The target was a RinA family phage transcriptional regulator from Mitsuokella, possibly a single domain of it: MQEIMTVDSMKDYMRAAGQYAARIASLTQEIQELVGDVLPHYSGWHVSGARGRLGASAVESAVTLAEKQRSKAARLMQEVLRMRRELAFLDTLECWDWCNVVRLHYFYGLRWPEIARRVHRCESTCRRYEIEQLEMLCDAWNAAVRKQSGLARAAVVQ

The starting binder was a nanobody, numbered here sequentially along its chain: QVQLVESGGGLVQAGGSLRLSCAASGRTDSIYAMGWFRQAPGKEREFVAVVFWRRGSTDYAHSVKGRFTISRDNAKNTVYLQMNSLKPEDTAVYYCAVFVSPGRFSSYSYWGQGTQVTVSS

Predicted starting complex, target first:
């Protein structure tokens, strides 16, 4: 059972989701570099014929490095997929696409003066939107927790 | 799933008033906001007004503030838009929207088909 969510713990959760998104971007770049380092240079030996000059030890070393890099990329990809599942709710949110200050502040890390300028509202209006959006998220979270608790109680006793 | 029924549009002379209404039905237990948007010919759809369900607070686009008033009837899951001092620039199709969060980390919007408001000079 998950705990009841408060506005403060929801802020912490949203900040962590933003850190996950930054981590996903960093890992994705690292995976592309790992794949790019192996695939372009590996296909080069098919084109240039450089393999005819390589000794067995050098070829074995290149294959071993390629296998190690592919194994690291696979582990990183699984971590990325896990983190994307944890952030899936952010991809399904359609509340206030015209002014989503919670996403701008907590997920993307923008400061309130910049958010106000971007959404063409004064800062106090943005902070009012923040309160409404955070409370909505908490209400939805806590409703799901209460339903799970109510079903568990009904199943046990009555 | 939420169904919306809009009404109250029409033709009015500049300076006149209209009242739009929008009733929500279906799975309405998780509404957290309802509002109005409008789209004039050749323009992007724009925000007009919103009311939040928990606190009852409201917000308005700058162009309508002081002239339009959004209100709600909780018993009927209905919102109203009272439009006063109408100008030809207010001519548009007005859309009702409802924003729901039926479960943890889920949020959906549902939109009406729109009602035409025409303000003649």
């Amino acid at each position: 059972m998950q705990e009841i969510m408060t506005v403060d713990s929801m802020k912490d959760y949203m900040r962590a989701a933003g850190q996950y998104a930054a981590r996903i971007a960093s890992l994705t770049q690292e995976i592309q570099e790992l794949v790019g380092d192996v695939l372009p240079h590996y296909s080069g030996w098919h084109v240039s014929g450089a393999r005819g000059r390589l000794g067995a030890s050098a070829v074995e070393s290149a294959v071993t490095l390629a296998e190690k890099q592919r194994s690291k990329a696979a582990r990183l990809m699984q971590e990325v997929l896990r983190m994307r599942r944890e952030l899936a709710f952010l991809d399904t949110l359609e509340c206030w696409d015209w002014c989503n200050v919670v996403r701008l502040h907590y997920f993307y890390g923008l400061r309130w003066p910049e958010i106000a300028r971007r959404v063409h509202r004064c800062e106090s209006t943005c902070r009012r939107y923040e309160i409404e959006q955070l409370e909505m998220l908490c209400d939805a979270w806590n409703a799901a927790v209460r339903k799970q608790s109510g079903l568990a109680r009904a199943a046990v006793v009555q | 799933q939420v169904q919306l029924v809009e009404s109250g549009g029409g033709l009015v002379q500049a300076g006149g008033s209209l009242r739009l209404s929008c009733a929500a039905s279906g799975r309405t237990d998780s509404i957290y906001a309802m509002g109005w948007f409008r789209q004039a010919p050749g323009k992007e759809r724009e925000f007009v007004a919103v009311v939040f369900w928990r606190r009852g607070s409201t917000d308005y686009a700058h162009s309508v503030k002081g002239r339009f008033t959004i209100s709600r009837d909780n018993a009927k899951n209905t919102v109203y838009l009272q439009m006063n001092s109408l100008k030809p620039e207010d001519t548009a199709v007005y859309y009702c929207a409802v924003f729901v969060s039926p479960g943890r980390f889920s949020s959906y919007s549902y939109w009406g088909q729109g009602t035409q408001v025409t303000v003649s000079s």

All structures and binding effects described here were computed, and would need to be confirmed by experiment.

The first variant carried Ser101Phe in the binder's CDR3 loop, where the serine rested against target Met136. It was a poorer predicted binder than the starting design. No reliable binding pose emerged, so the contacts could not explain why the larger ring fared badly in this background.

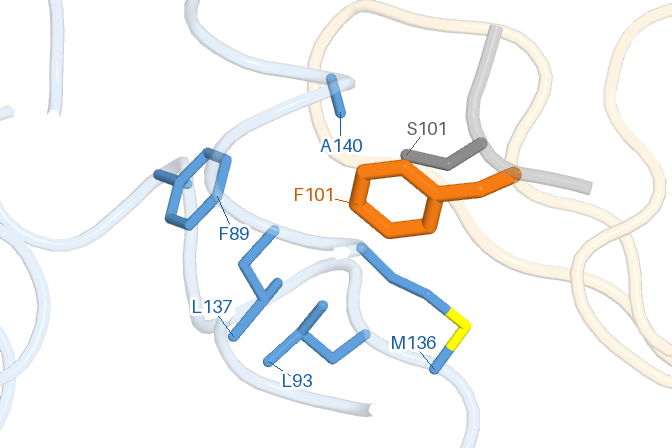
Ser101Phe is shown with the old side chain in gray, the new one in orange, and target residues including Phe89, Met136 and Leu137 in blue. Each close-up shows one of several predicted models, with close polar atoms joined by dashes; the description keeps to bonds found in a majority of the models.

Tyr32Met in CDR1 was next combined with Phe52Asp and Asp59Gln in CDR2. Tyr32 lay against target Cys95, Trp96 and Met136, and Phe52 against target Trp96, Tyr129 and Glu132. Asp59 formed salt bridges with target Arg121 and Arg128 and a hydrogen bond with Tyr129. The combination was predicted to be strongly deleterious and could not be placed with confidence. Lost aromatic packing and lost charge pairing were both plausible causes.

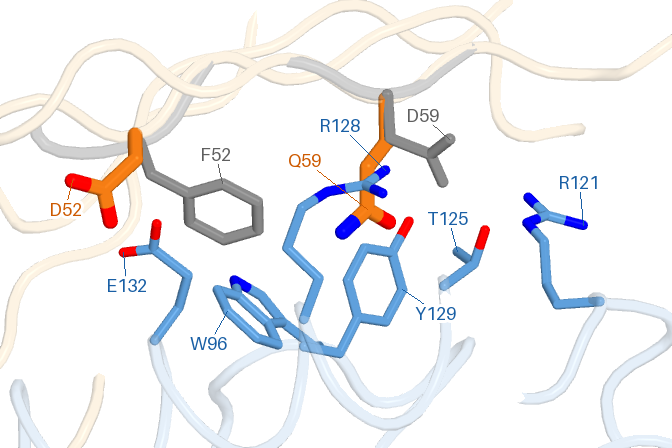
Asp59Gln and Phe52Asp are laid onto the earlier pose, near target Trp96, Arg121, Arg128 and Tyr129.

Another variant joined Arg54Leu and Ser57Thr in CDR2 with Ser101Asp and Arg104Phe in CDR3. Arg54 paired with target Glu135 and Asp139, Ser57 hydrogen-bonded to target Glu132, and Ser101 and Arg104 touched target Met136 and Trp141, respectively. The result was a much poorer predicted binder with an uncertain pose. Removing positive charge and adding an aspartate may have been ill suited to this acidic helix.

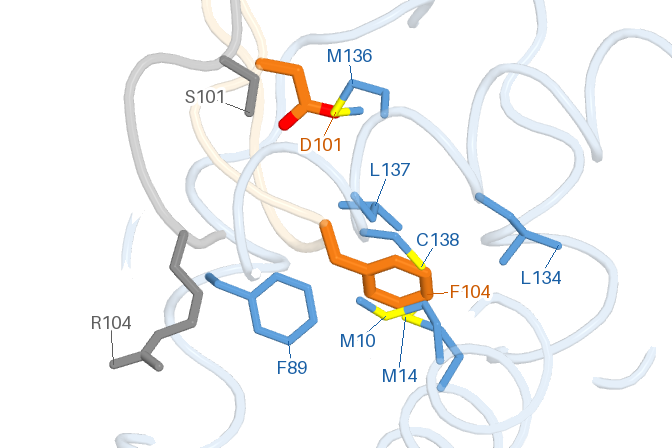
Arg104Phe and Ser101Asp are laid onto the earlier pose, near target Phe89, Met136 and Leu137.

Arg104Trp changed only the arginine lying against target Trp141. This mutation was predicted to be deleterious. Its contacts were unresolved, but the outcome suggested that a rigid aromatic group could not stand in for a flexible, charged side chain.

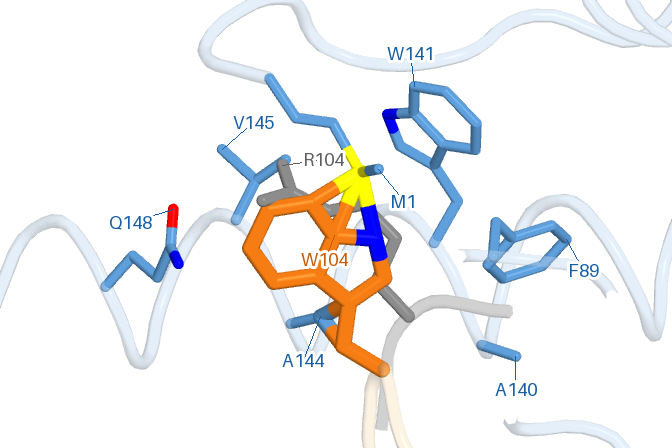
Arg104Trp is shown with target Phe89, Trp141 and Ala144.

Phe52Met, Ser101Phe, Ser107Ala and Tyr108Gln were then introduced together. Phe52 sat among target Trp96, Tyr129 and Glu132, while in CDR3 Ser101 met target Met136, Ser107 met target Leu93, and Tyr108 grazed target Glu94. The variant was a poorer predicted binder. Without a dependable pose, the loss could not be traced to any one mutation.

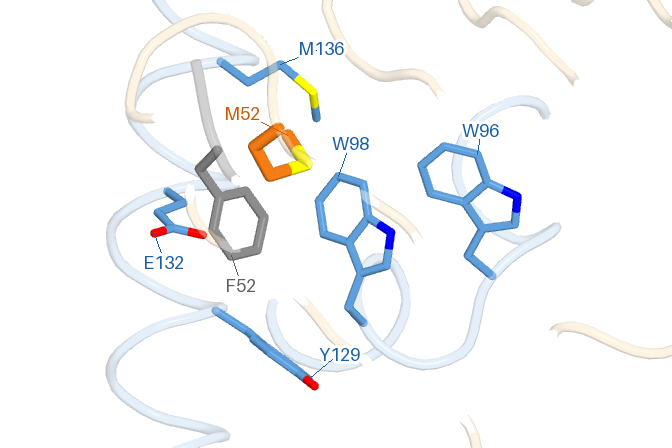
Phe52Met is shown with target Trp96, Tyr129 and Glu132.

The next set comprised Tyr32Phe, Arg54Lys and Arg55Leu. Tyr32 contacted target Cys95, Trp96 and Met136; both arginines paired with target Glu135, and Arg54 also with Asp139. The predicted effect was strongly deleterious, and no convincing complex was obtained. Weakened charge pairing was a possible cause, although the missing tyrosine hydroxyl could also have mattered.

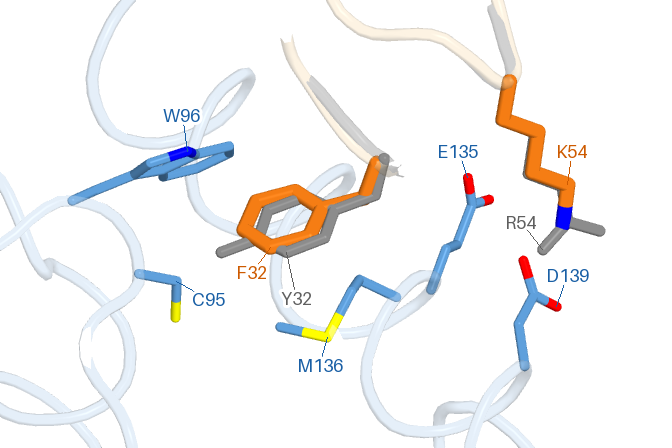
Tyr32Phe and Arg54Lys are laid onto the earlier pose, near target Trp96, Glu135 and Asp139.

Tyr32Ile alone replaced the ring that lay against target Cys95, Trp96 and Met136. It gave a poorer predicted binder whose placement was unclear. A shorter, branched side chain may have lacked the tyrosine's reach and flat surface.

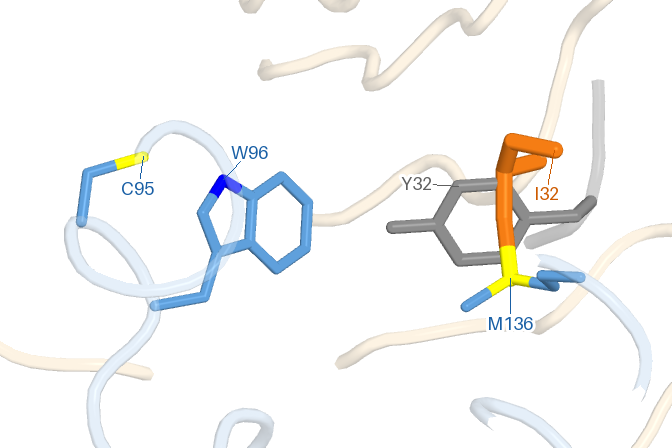
Tyr32Ile is shown with target Cys95, Trp96 and Met136.

Ser57Asn, Arg104Lys, Phe105Trp and Ser107Tyr followed as a group. Ser57 bonded to target Glu132, Arg104 touched target Trp141, and Ser107 touched target Leu93. Phe105 rested on target Phe89 and made a backbone hydrogen bond to Thr92. Together the mutations were predicted to be highly deleterious. The pose was undetermined, so crowding by the larger side chains remained a conjecture.

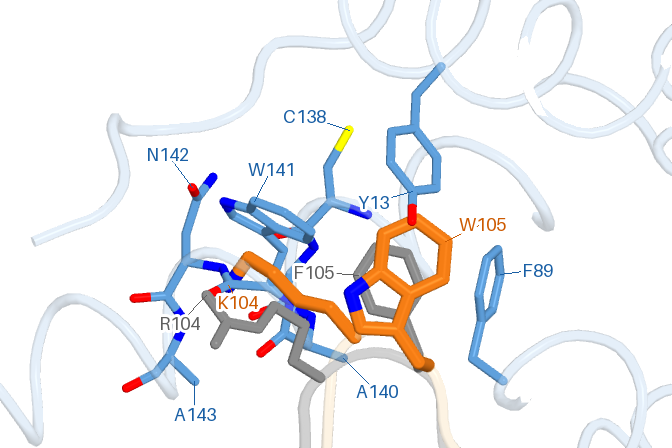
Phe105Trp and Arg104Lys are laid onto the earlier pose, near target Tyr13, Phe89 and Trp141.

Ser107Met lengthened the side chain beside target Leu93. It was predicted to be neutral, and the starting design remained the current lead. The methionine kept that contact and also reached target Met136, a gain perhaps offset by the cost of ordering a flexible chain.

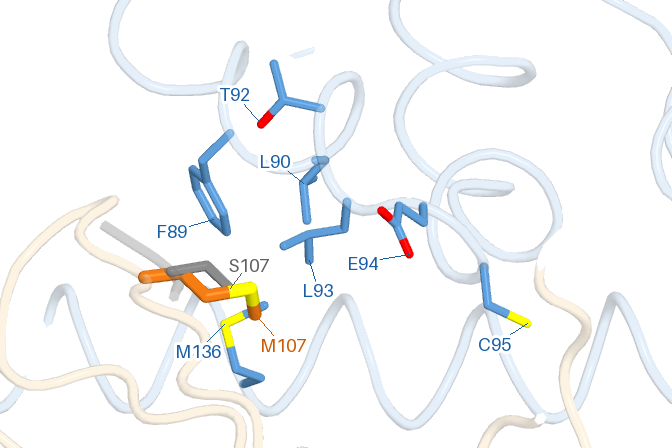
Ser107Met is shown with target Phe89, Leu93 and Met136.

Arg104Leu returned to the arginine on target Trp141. This variant was a far poorer predicted binder and had no well-defined pose. Taken with the tryptophan result, it suggested that hydrophobicity was insufficient here, and that length or positive charge mattered.

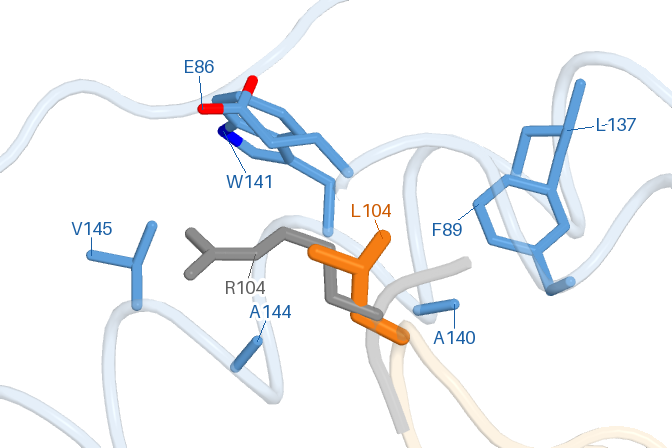
Arg104Leu is shown with target Glu86, Trp141 and Ala144.

Ser101Phe, Arg104Lys and Ser107Ala were then combined, at positions touching target Met136, Trp141 and Leu93, respectively. The variant was a better predicted binder and became the current lead. In a shifted pose, Phe101 lay against target Phe89, Met136 and Leu137. Lys104 ran along target Trp141 and Ala144 and hydrogen-bonded to Gln2, while Ala107 met target Phe89. Target Trp96 exchanged its contacts with binder Tyr32 and Phe52 for one with Ala33. Because Ser101Phe alone had been unfavorable, covering this hydrophobic surface probably depended on one or both accompanying mutations.

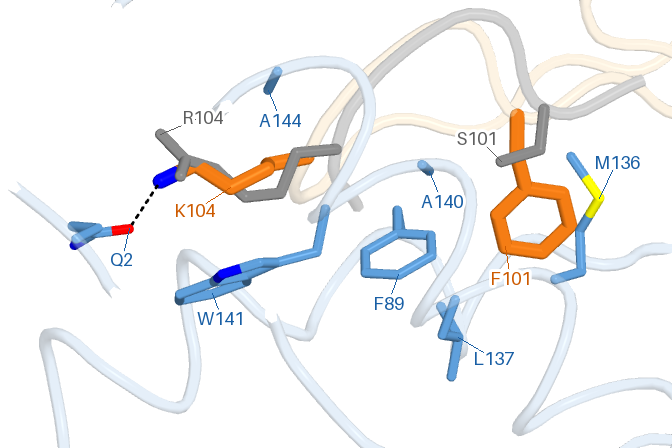
Arg104Lys and Ser101Phe are shown with target Gln2, Phe89, Met136, Leu137 and Trp141.

On this background, Val98Leu, Phe101Leu and Phe105Leu were made in CDR3. Val98 only brushed target Trp96, Phe101 covered target Phe89, Met136 and Leu137, and Phe105 sat among target Tyr13, Glu86, Phe89 and Trp141. The set was predicted to be deleterious. Leu98 made no persistent contact, and Leu101 still packed against the target, at Trp96, Met136, Leu137 and Ala140. Leu105 retained only target Phe89, so poorer filling of that aromatic site may have contributed.

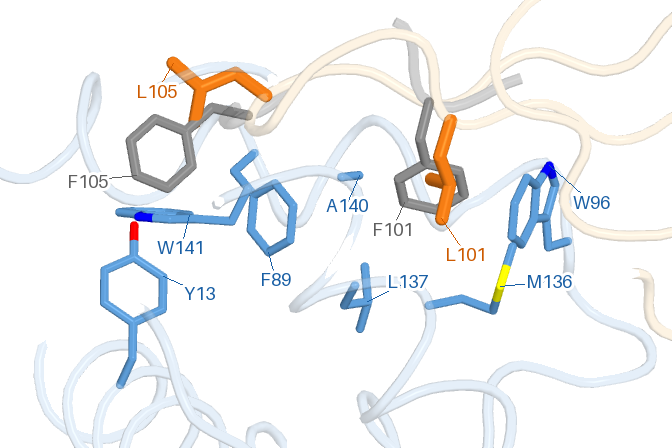
Phe105Leu and Phe101Leu are shown with target Tyr13, Phe89, Met136 and Trp141.

Ser30Gly in CDR1 was tested with Phe99Ser, Pro102Val and Tyr108Gln in CDR3. Ser30 grazed target Met136 and Phe99 pressed on target Leu93 and Trp96, whereas Pro102 and Tyr108 had no lasting contact. The combination was predicted to be beneficial, and all four mutations entered the current lead. Ser99 hydrogen-bonded to target Trp96, Gln108 lightly touched target Glu94, and Gly30 and Val102 had no consistent partner. Binder Phe47 also gained contact with target Trp96, and binder Tyr32 with target Leu93. The small serine may have let the tryptophan settle against the framework, though altered loop flexibility could also have helped.

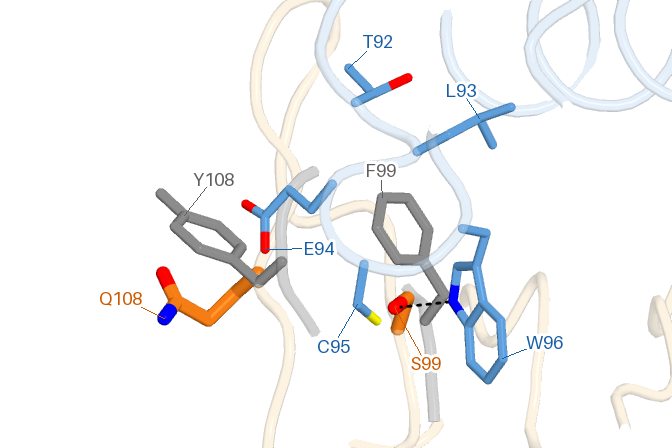
Phe99Ser and Tyr108Gln are shown with target Leu93, Glu94 and Trp96.

Asp59Leu replaced an aspartate that paired with target Arg121, hydrogen-bonded to target Tyr129 and lay against that ring and Trp98. The variant was a much poorer predicted binder. Leucine preserved the packing but lost the salt bridge and hydrogen bond, implying that the carboxylate was the important feature.

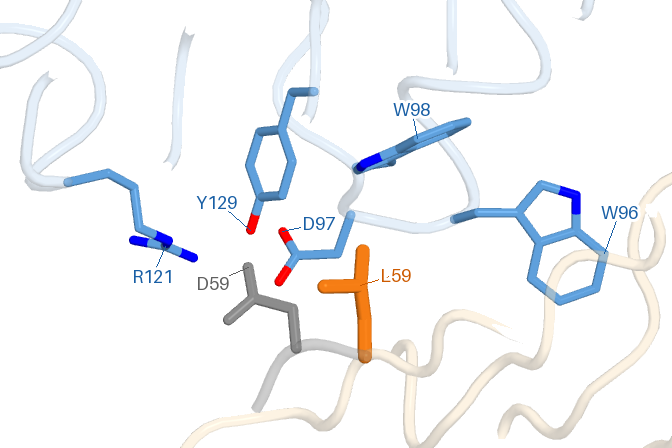
Asp59Leu is shown with target Trp98, Arg121 and Tyr129.

Arg54His altered the residue that touched target Met136 and formed salt bridges with Glu135 and Asp139. It was predicted to be strongly deleterious, leaving no trustworthy pose. Histidine, shorter and mostly uncharged at neutral pH, probably could not span these acidic groups.

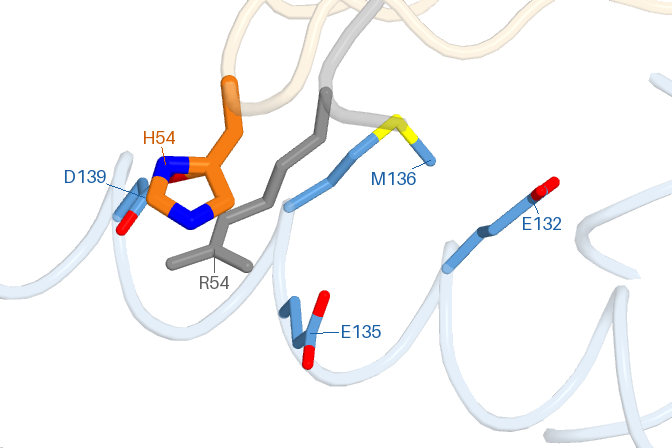
Arg54His is shown with target Glu135, Met136 and Asp139.

Ser57Leu exchanged the serine hydrogen-bonded to target Glu132 for a nonpolar residue. A better predicted binder resulted and became the current lead. Leu57 gave up the bond but nestled against target Arg128, Tyr129 and Glu132, whose ring and aliphatic segments probably suited a hydrophobic partner. Binder Phe52 also gained contact with target Trp96 and Met136, and binder Tyr32 bonded to the backbone of target Leu93.

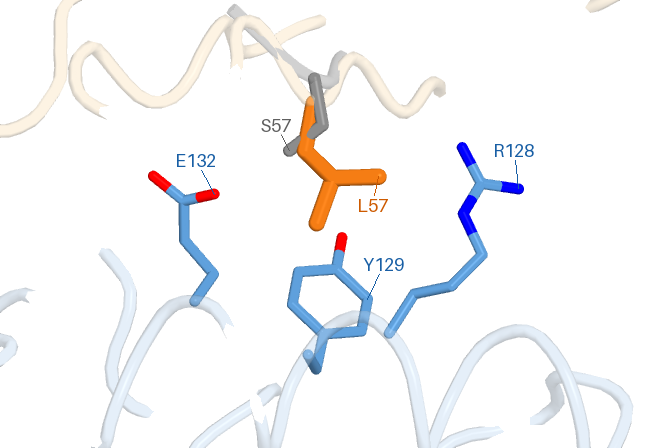
Ser57Leu is shown with target Arg128, Tyr129 and Glu132.

Leu57Ser, Phe101Ser and Lys104Arg restored three starting residues. Leu57 had covered target Arg128, Tyr129 and Glu132; Phe101, target Thr92, Met136, Leu137 and Ala140; and Lys104, target Gln2, Trp141 and Ala144. The variant was a far poorer predicted binder. Ser57 regained its hydrogen bond and Arg104 matched the lysine's contacts, but Ser101 scarcely reached target Ala140, and binder Tyr32 lost its bonds to the target backbone. Reduced packing at positions 57 and 101 therefore seemed a likelier cause than the exchange at 104.

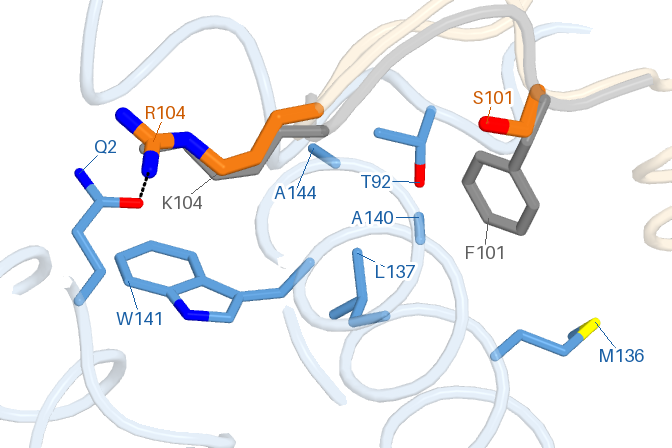
Lys104Arg and Phe101Ser are shown with target Gln2, Met136, Ala140 and Trp141.

The best design overall carried Ser30Gly, Ser57Leu, Phe99Ser, Ser101Phe, Pro102Val, Arg104Lys, Ser107Ala and Tyr108Gln. It was a far better predicted binder than the starting design, although its interface was modelled with only moderate confidence.

Its sequence was: QVQLVESGGGLVQAGGSLRLSCAASGRTDGIYAMGWFRQAPGKEREFVAVVFWRRGLTDYAHSVKGRFTISRDNAKNTVYLQMNSLKPEDTAVYYCAVSVFVGKFSAQSYWGQGTQVTVSS

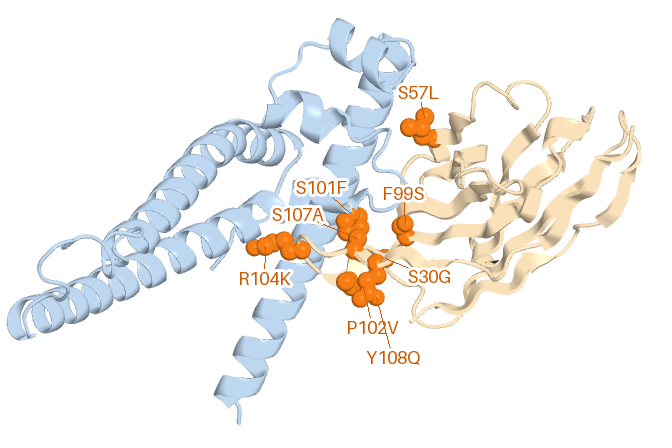
The final complex is shown with the target in pale blue, the binder in pale orange, and side chains differing from the start as orange spheres.

Overall, the predictions favored a binder that combined hydrophobic packing with specific charge pairs. In CDR2, this meant arginine at 54 facing target Glu135 and Asp139, and aspartate at 59 facing target Arg121 and Tyr129. Between them, leucine at 57 was preferred to a hydrogen-bonding serine. Binder Phe52 and Arg55 also engaged the helix bearing target Glu132, though neither was mutated alone. Tyrosine at 32 supplied both a ring and hydrogen bonds to the backbone of target Thr92 and Leu93, while framework Phe37 and Phe47 supported target Trp96.

In CDR3, where the evidence came mostly from combined mutations, the predictions favored a small polar residue at 99 beside target Trp96 and phenylalanine at 105 among target Tyr13, Phe89 and Trp141. Position 104 was best served by a long, positively charged side chain along target Trp141. Phenylalanine at 101, over target Met136 and Leu137, was favored only alongside binder Lys104 and Ala107. The changes to avoid, by these predictions, were removing the charge at 54 or 59, placing a hydrophobic residue at 104, and trading the ring at 32, and probably at 105, for a smaller aliphatic side chain.